Mutating a minibinder against a DUF1272 domain-containing protein

The binder covers a surface made mostly of loops, where exposed hydrophobic side chains and prolines lie among charged residues. The target is a DUF1272 domain-containing protein, possibly a single domain of it, and the binder is a helical chain of 87 residues.

Target sequence: MLQLRPNCECCDRDLPPEARDAMICTFECTFCADCSETRFKGACPNCGGELVRRPIRPADKLKKYPPSQDRIRKPHPECAAA

Starting binder: MDDIDDEDLEEVEKYYEEYKEEFERIKEENPGISNREARRIVARRATDAIYDNEDLDDDEKWKKMAVLLYFLRRVKEEFDEEERRES

Predicted structure:
């Protein structure tokens, strides 16, 4: 099941299921578009895969498969201003 | 992909094969390309194609993206298994 995480792993910004600025890798690491573009240049810092726009889960599927509540934050070097 | 219904299995299989064909095409176009870089090209091209298609509704975009992410994960896992066997 594709996990919809509640926040950007880098800046901790909230990314609710309807957010259009959430980016995700194939292992569901989640970042806001701003961090993806400005800090990682589109590459997931955990797996090296492409960060892509997270799809919007349709309302009927969201009832059956609710979003994750696990707030994950990691101090990636790219998240600290140089 | 637990959030895919049984009635969607034919579509899932079709999309998966389409991504597989694109992945193979990318490897043919770019001899010597790494598994990681090929996966990134497929991800970028497929995502752009899905989100640029104004005829797809959110449900169709969800299905195509879910299969894409599943495919890319599987390709990485199979590559990692092959490296273990060969090393």
């Amino acid at each position: 099941m594709l996990q919809l995480r509640p926040n950007c792993e880098c800046c901790d910004r909230d990314l609710p299921p309807e957010a259009r600025d959430a980016m995700i890798c194939t292992f569901e690491c989640t970042f806001c578009a701003d961090c993806s573009e400005t800090r990682f240049k589109g590459a997931c810092p955990n797996c090296g895969g492409e960060l892509v726009r997270r799809p919007i889960r349709p309302a009927d599927k969201l009832k059956k498969y609710p979003p994750s509540q696990d707030r994950i934050r990691k101090p990636h070097p790219e998240c600290a201003a140089a | 992909m637990d959030d895919i219904d049984d009635e969607d299995l034919e579509e899932v299989e079709k999309y998966y094969e389409e991504y597989k064909e694109e992945f193979e095409r990318i490897k043919e176009e770019n001899p010597g390309i790494s598994n990681r870089e090929a996966r990134r090209i497929v991800a970028r091209r497929a995502t752009d194609a899905i989100y640029d298609n104004e005829d797809l509704d959110d449900d169709e975009k969800w299905k195509k993206m879910a299969v894409l992410l599943y495919f890319l994960r599987r390709v990485k896992e199979e590559f990692d298994e092959e490296e273990r066997r060969e090393s």

All structures and effects on binding here are computed rather than measured, so they may be mistaken. At the start, binder helix 2 runs along target G48 to R53. Helix 3 covers target T26 to E28 and P55 to K61, and the acidic N-terminal loop reaches target R57, K64 and Y65. Each step mutates the template, meaning the best design so far, and is compared with it.

The first step, R44K/K76P, ranks worse. In the template, R44 forms a salt bridge with target E50, and K76 rests against target F27. The variant has no reliable pose. Lysine keeps the charge at 44, so proline disrupting helix 3 is the likelier cause, though neither mutation is tested alone.

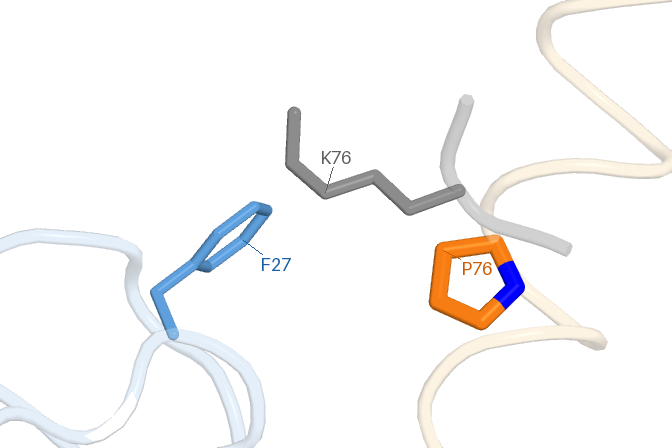
K76P beside target F27, with the old side chain gray, the new one orange and target residues blue. Dashes in these pictures mark polar contacts in a single prediction; only those that persist from model to model count as bonds in the text.

D59Y/R73Q ranks far worse. Binder D59 sits near the like charge of target D60, while R73 touches target F27, hydrogen-bonds to the T26 backbone and pairs with E28. No dependable pose emerges, but glutamine cannot form that salt bridge, which may outweigh any relief of repulsion at 59.

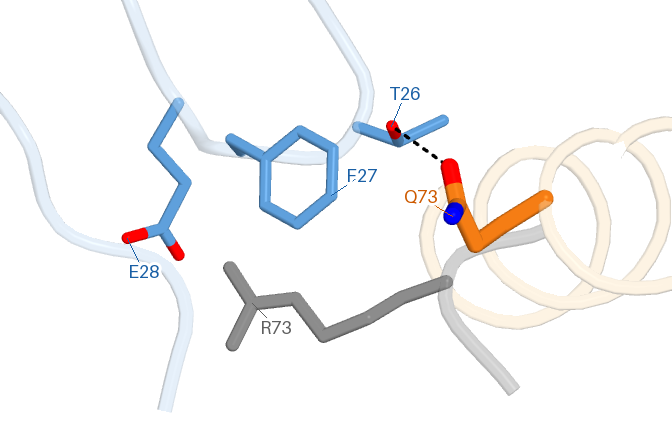
R73Q with target T26, F27 and E28.

With T47N/W62Y, the modelled interaction gets stronger. T47 only leans on target V52, whereas N47 also hydrogen-bonds to the backbone and side chain of target R53, and binder D48 gains a salt bridge to that arginine. Y62 gives up tryptophan's contacts with target L2, L4 and I56, but stays against P55, R57, P58 and K61 and hydrogen-bonds to R57. Either new polar group could be helping. This becomes the template.

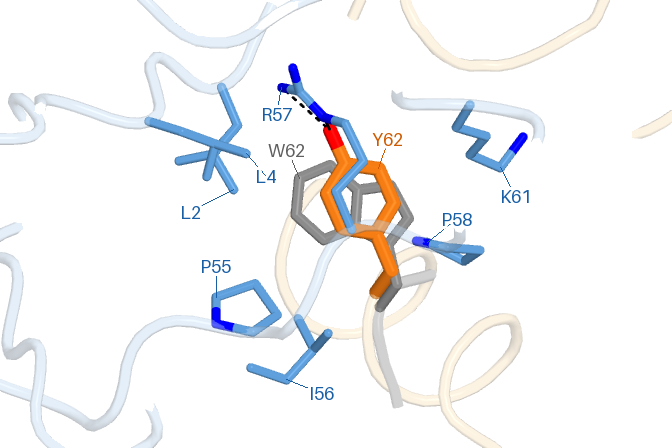
W62Y among target L2, L4, P55 to P58 and K61.

A43P/R44M/D48K/K61R ranks far worse. Binder P43 still touches target E50, but M44 and K48 lose the salt bridges to target E50 and R53, and binder R61 makes no lasting contact. Lost charge pairing and a proline within helix 2 are both plausible causes.

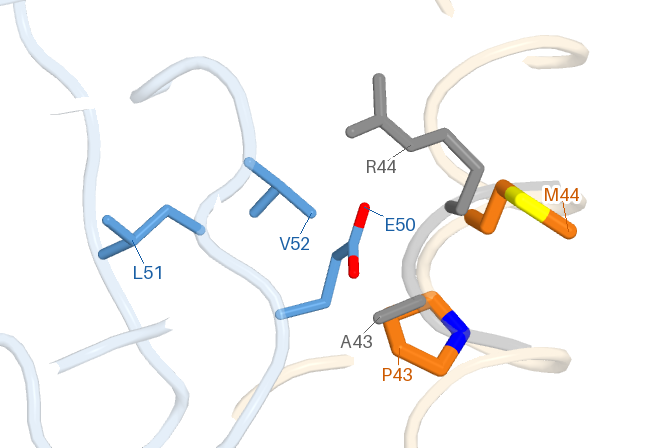
R44M and A43P near target E50, L51 and V52.

M1E/Y51E leaves the ranking about the same, so the template stays. Binder E1 only grazes target M1. E51 lies against target R53 as the tyrosine does, but lacks its hydrogen bond to the R54 backbone. Binder D52 picks up a salt bridge to R53, perhaps compensating.

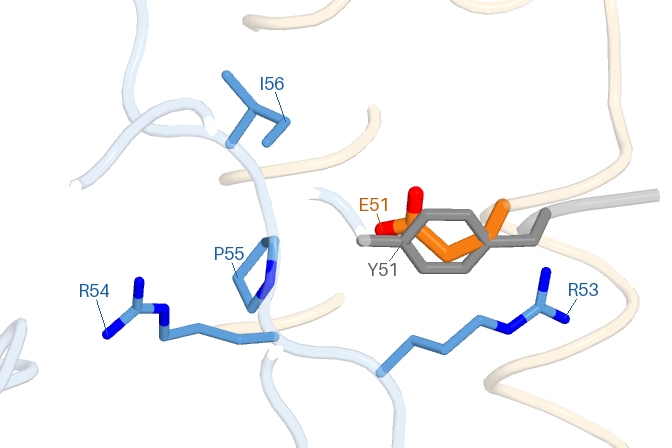
Y51E beside target R53 to I56.

The modelled interaction weakens with D2I/N47Q/D59V/Y62F. I2 loses a backbone hydrogen bond to target Y65, while V59 touches target P58 much as aspartate does. Q47 keeps the bond to the backbone of target R53 but not to its side chain. F62 reaches target L2 but leaves K61 and, lacking a hydroxyl, drops the bond to R57. The missing hydrogen bonds may together explain the decline.

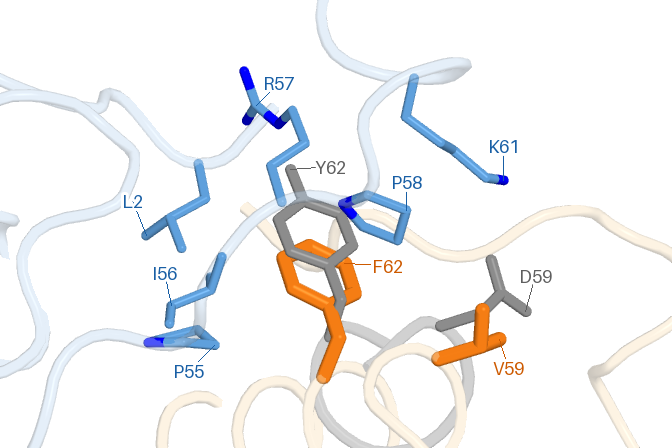
Y62F and D59V with target L2, P55 to P58 and K61.

R36Q/R73V ranks far worse and yields no trustworthy pose. Binder R36 covers target G48 in the template, and a short valine is unlikely to replace R73 across target T26, F27 and E28. As with R73Q, this points toward the arginine at 73, although another mutation again comes with it.

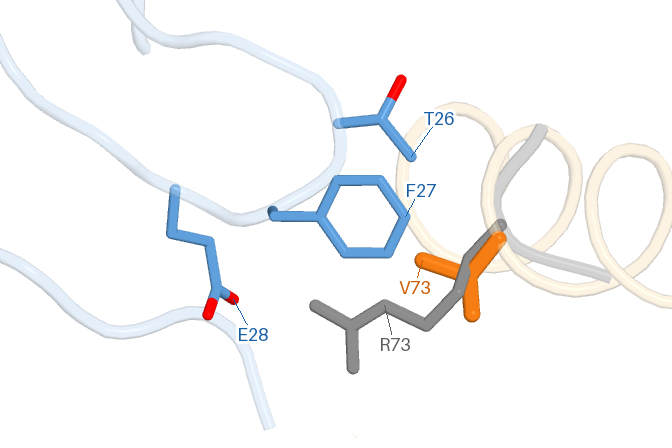
R73V, laid onto the template's pose, with target T26, F27 and E28.

M1G/D6E/M65L/K76H ranks better and is carried forward. Binder G1 gains a backbone-to-backbone hydrogen bond with target M1, E6 stays off the target, and L65 takes over methionine's contact with target P55. H76 keeps lysine's contact with target F27 and adds C47, so a compact ring may suit this spot. Binder D52 also pairs with target R53, and L69 reaches target I24. The credit cannot be divided among the mutations.

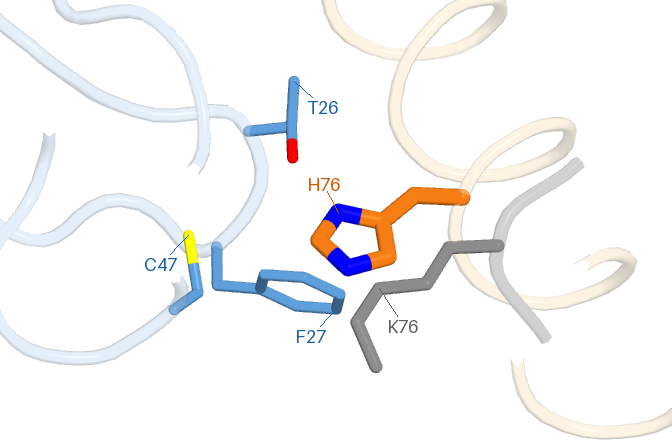
K76H with target T26, F27 and C47.

For D58G/L65F, the modelled interaction is much weaker. Position 58 just brushes target P58 either way, and F65 still meets target P55, but binder L69 loses P55 and E77 loses target F27. The larger ring may displace helix 3, or glycine may loosen it.

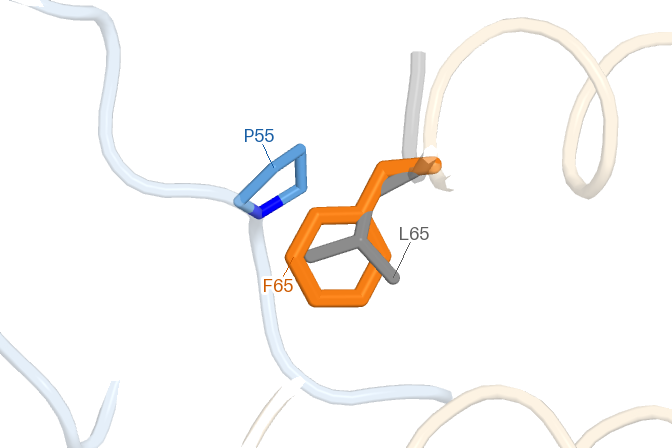
L65F against target P55.

D2M/R40L/D52N/D59W ranks worse. M2 leaves target Y65, and L40 stays against target E50 with no charge to complement it. N52 reduces the salt bridge with target R53 to a hydrogen bond. W59 sits more fully on target P58 and K61, but binder Y62 loses that lysine. The added hydrophobic contact apparently fails to repay these losses.

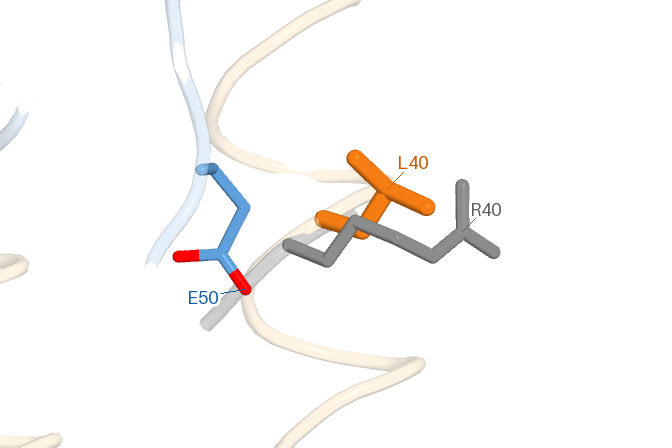
R40L beside target E50.

D52S/D59R also ranks worse. S52 lets go of target R53, while R59, replacing an aspartate that hardly meets the target, forms a salt bridge with target D60. One ion pair is traded for another, and the result suggests that the pair with R53 is worth more.

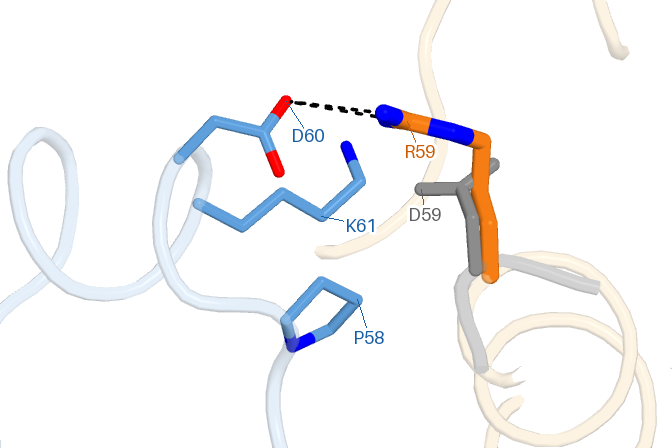
D59R near target P58, D60 and K61.

F23Y/E77M makes no appreciable difference and is not kept. Position 23, in helix 1, is away from the interface, and M77 lies against target F27 just as glutamate does. That contact seems to need only the side chain's carbon atoms.

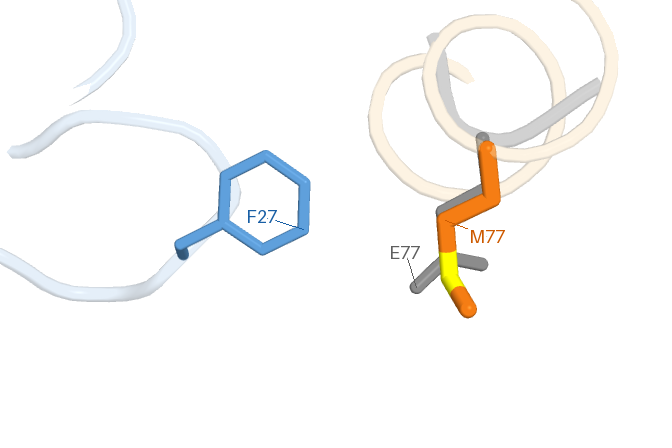
E77M beside target F27.

After D52E/A66N, the ranking is essentially unchanged and the template stands. E52 preserves the salt bridge with target R53, and N66, like alanine, only skims the target. Binder R44 loses its bridge to target E50 without evident net cost. Set beside D52N and D52S, this suggests that charge matters more than length at 52.

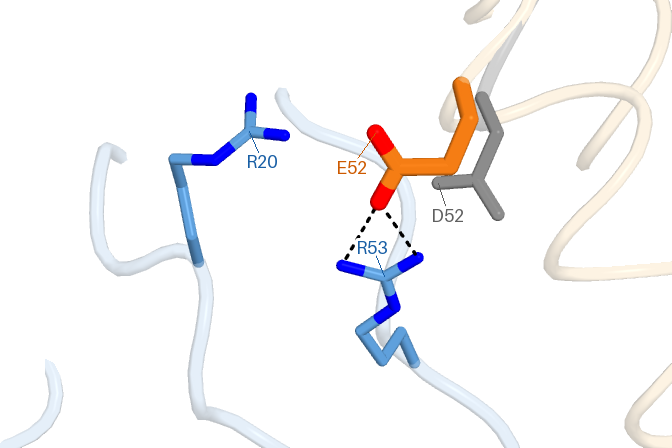
D52E with target R20 and R53.

Y62W/H76R ranks far worse, with no reliable pose. It removes the tyrosine that hydrogen-bonds to target R57 and the histidine that lies on target F27 and C47. The starting design holds a pose with W62, so R76 is the stronger suspect, though the surrounding sequence now differs.

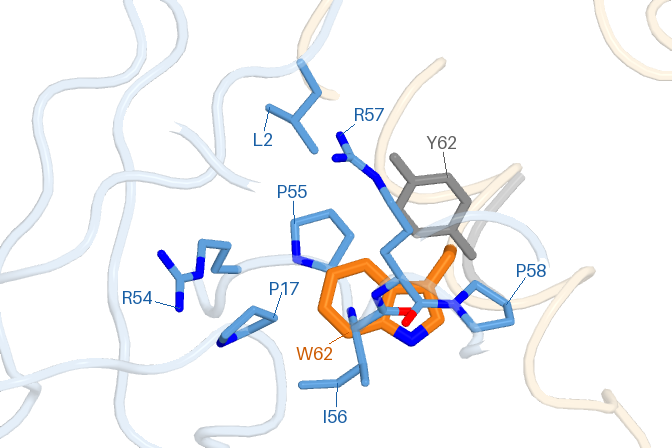
Y62W, laid onto the template's pose, with target L2, P17 and R54 to P58.

The modelled interaction holds about level with A43D/A66V, which is not adopted. Binder D43 has less contact than alanine with target E50, a like charge, while V66 reaches target L2. Binder R40 gains a hydrogen bond to the backbone of target K41, and H76 slips off target F27. Gains and losses may cancel.

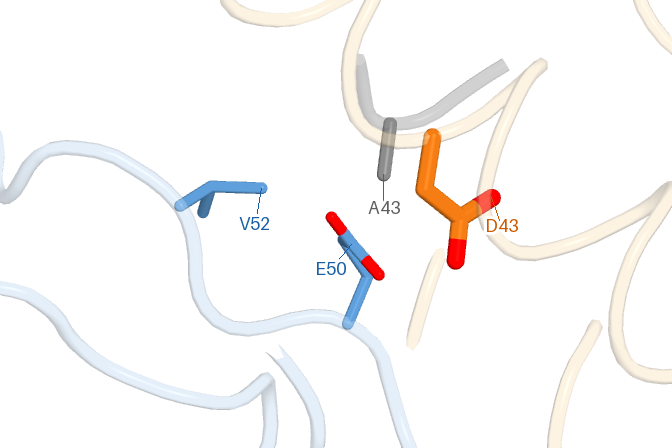
A43D near target E50 and V52.

D3N/D5H/Y62Q/L72Q makes the modelled interaction far weaker. N3 leaves target L2, and H5 loses the salt bridges to target K61 and K64. Q62 only skims the proline-rich loop that tyrosine covers, and Q72 has little of leucine's contact with target T26. Flexible amides seem poor substitutes for these packing residues, although the lost charges could matter as much.

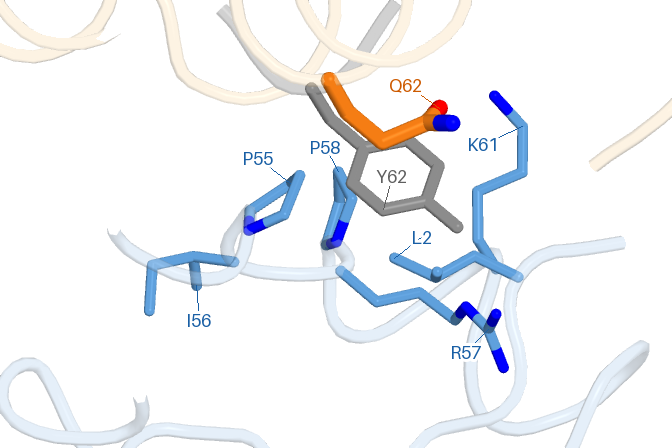
Y62Q with target L2, P55 to P58 and K61.

I4F/L72I ranks better and becomes the template. Position 4 has no lasting target contact before or after, and I72 meets target T26 as leucine does. Nearby, binder L69 and R73 gain backbone hydrogen bonds to T26. The branched isoleucine may seat helix 3 differently, but the mutated residues' own contacts do not explain the gain.

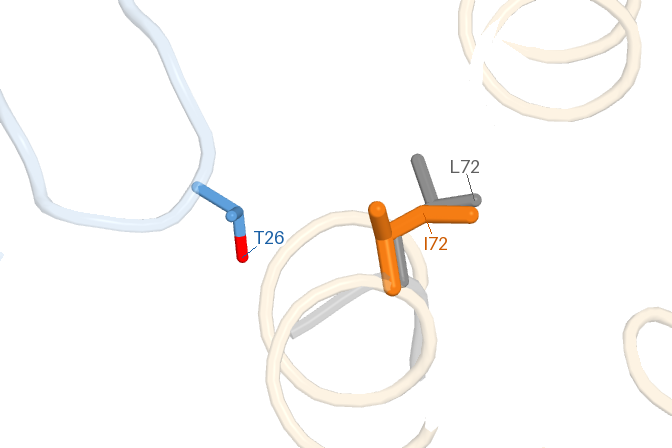
L72I against target T26.

R40F/Y51D/I72L/H76R ranks far worse. F40 still covers target A43, G49 and E50 but loses the salt bridge to E50, as does binder R44. D51 trades tyrosine's packing and its bond to the target R54 backbone for a salt bridge with R53. L72 shifts from target T26 to E50, and R76 hydrogen-bonds to the target C47 backbone but leaves F27. The new polar contacts apparently cannot offset the losses along both helices.

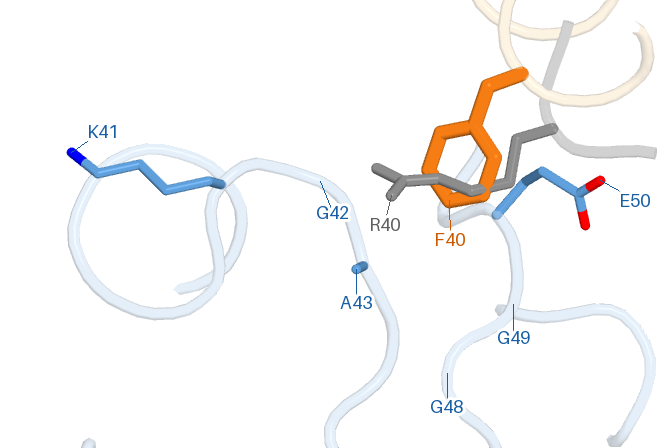
R40F with target K41 to A43 and G48 to E50.

The best design overall is the template made by I4F/L72I, carrying M1G/I4F/D6E/T47N/W62Y/M65L/L72I/K76H. It ranks far better than the start, and its interface is predicted with confidence.

Final binder: GDDFDEEDLEEVEKYYEEYKEEFERIKEENPGISNREARRIVARRANDAIYDNEDLDDDEKYKKLAVLLYFIRRVHEEFDEEERRES

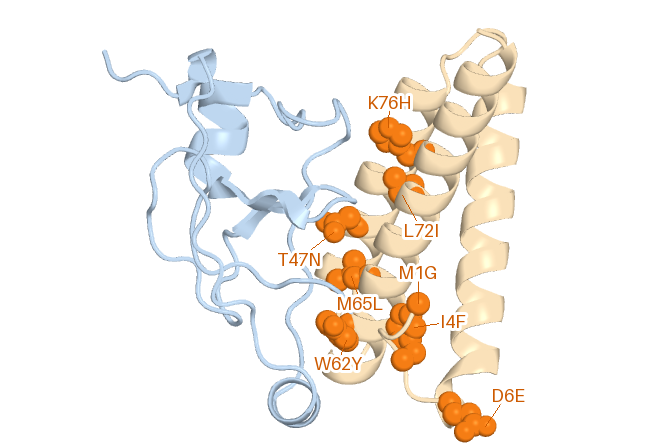
The final complex, with the target pale blue, the binder pale orange and side chains that differ from the start as orange spheres.

Since every step combines mutations, preferences at single positions remain inferences. On helix 2, the predictions favor complementary charges: arginines at 40 and 44 facing target E50, and acids at 48 and 52 facing target R53. Asparagine at 47 suits the R53 backbone, while 51 accepts tyrosine or glutamate. In the N-terminal loop, D5 pairs with target K64.

On helix 3, they favor tyrosine at 62, which both covers target P55 to P58 and hydrogen-bonds to R57. Moderate aliphatic side chains fit alongside it, with leucines at 65 and 69 on target P55 and isoleucine at 72 on target T26. R73 and H76 cover the patch around target F27, while 66 and 77 appear tolerant.

The predictions argue against prolines in the contacting helices, replacing R73, arginine at 76, a bulky ring at 65, and removing the charges that face target E50 and R53. No variant altering D59 ranks better, even when it adds a contact, so a new contact should be weighed against what is lost around it.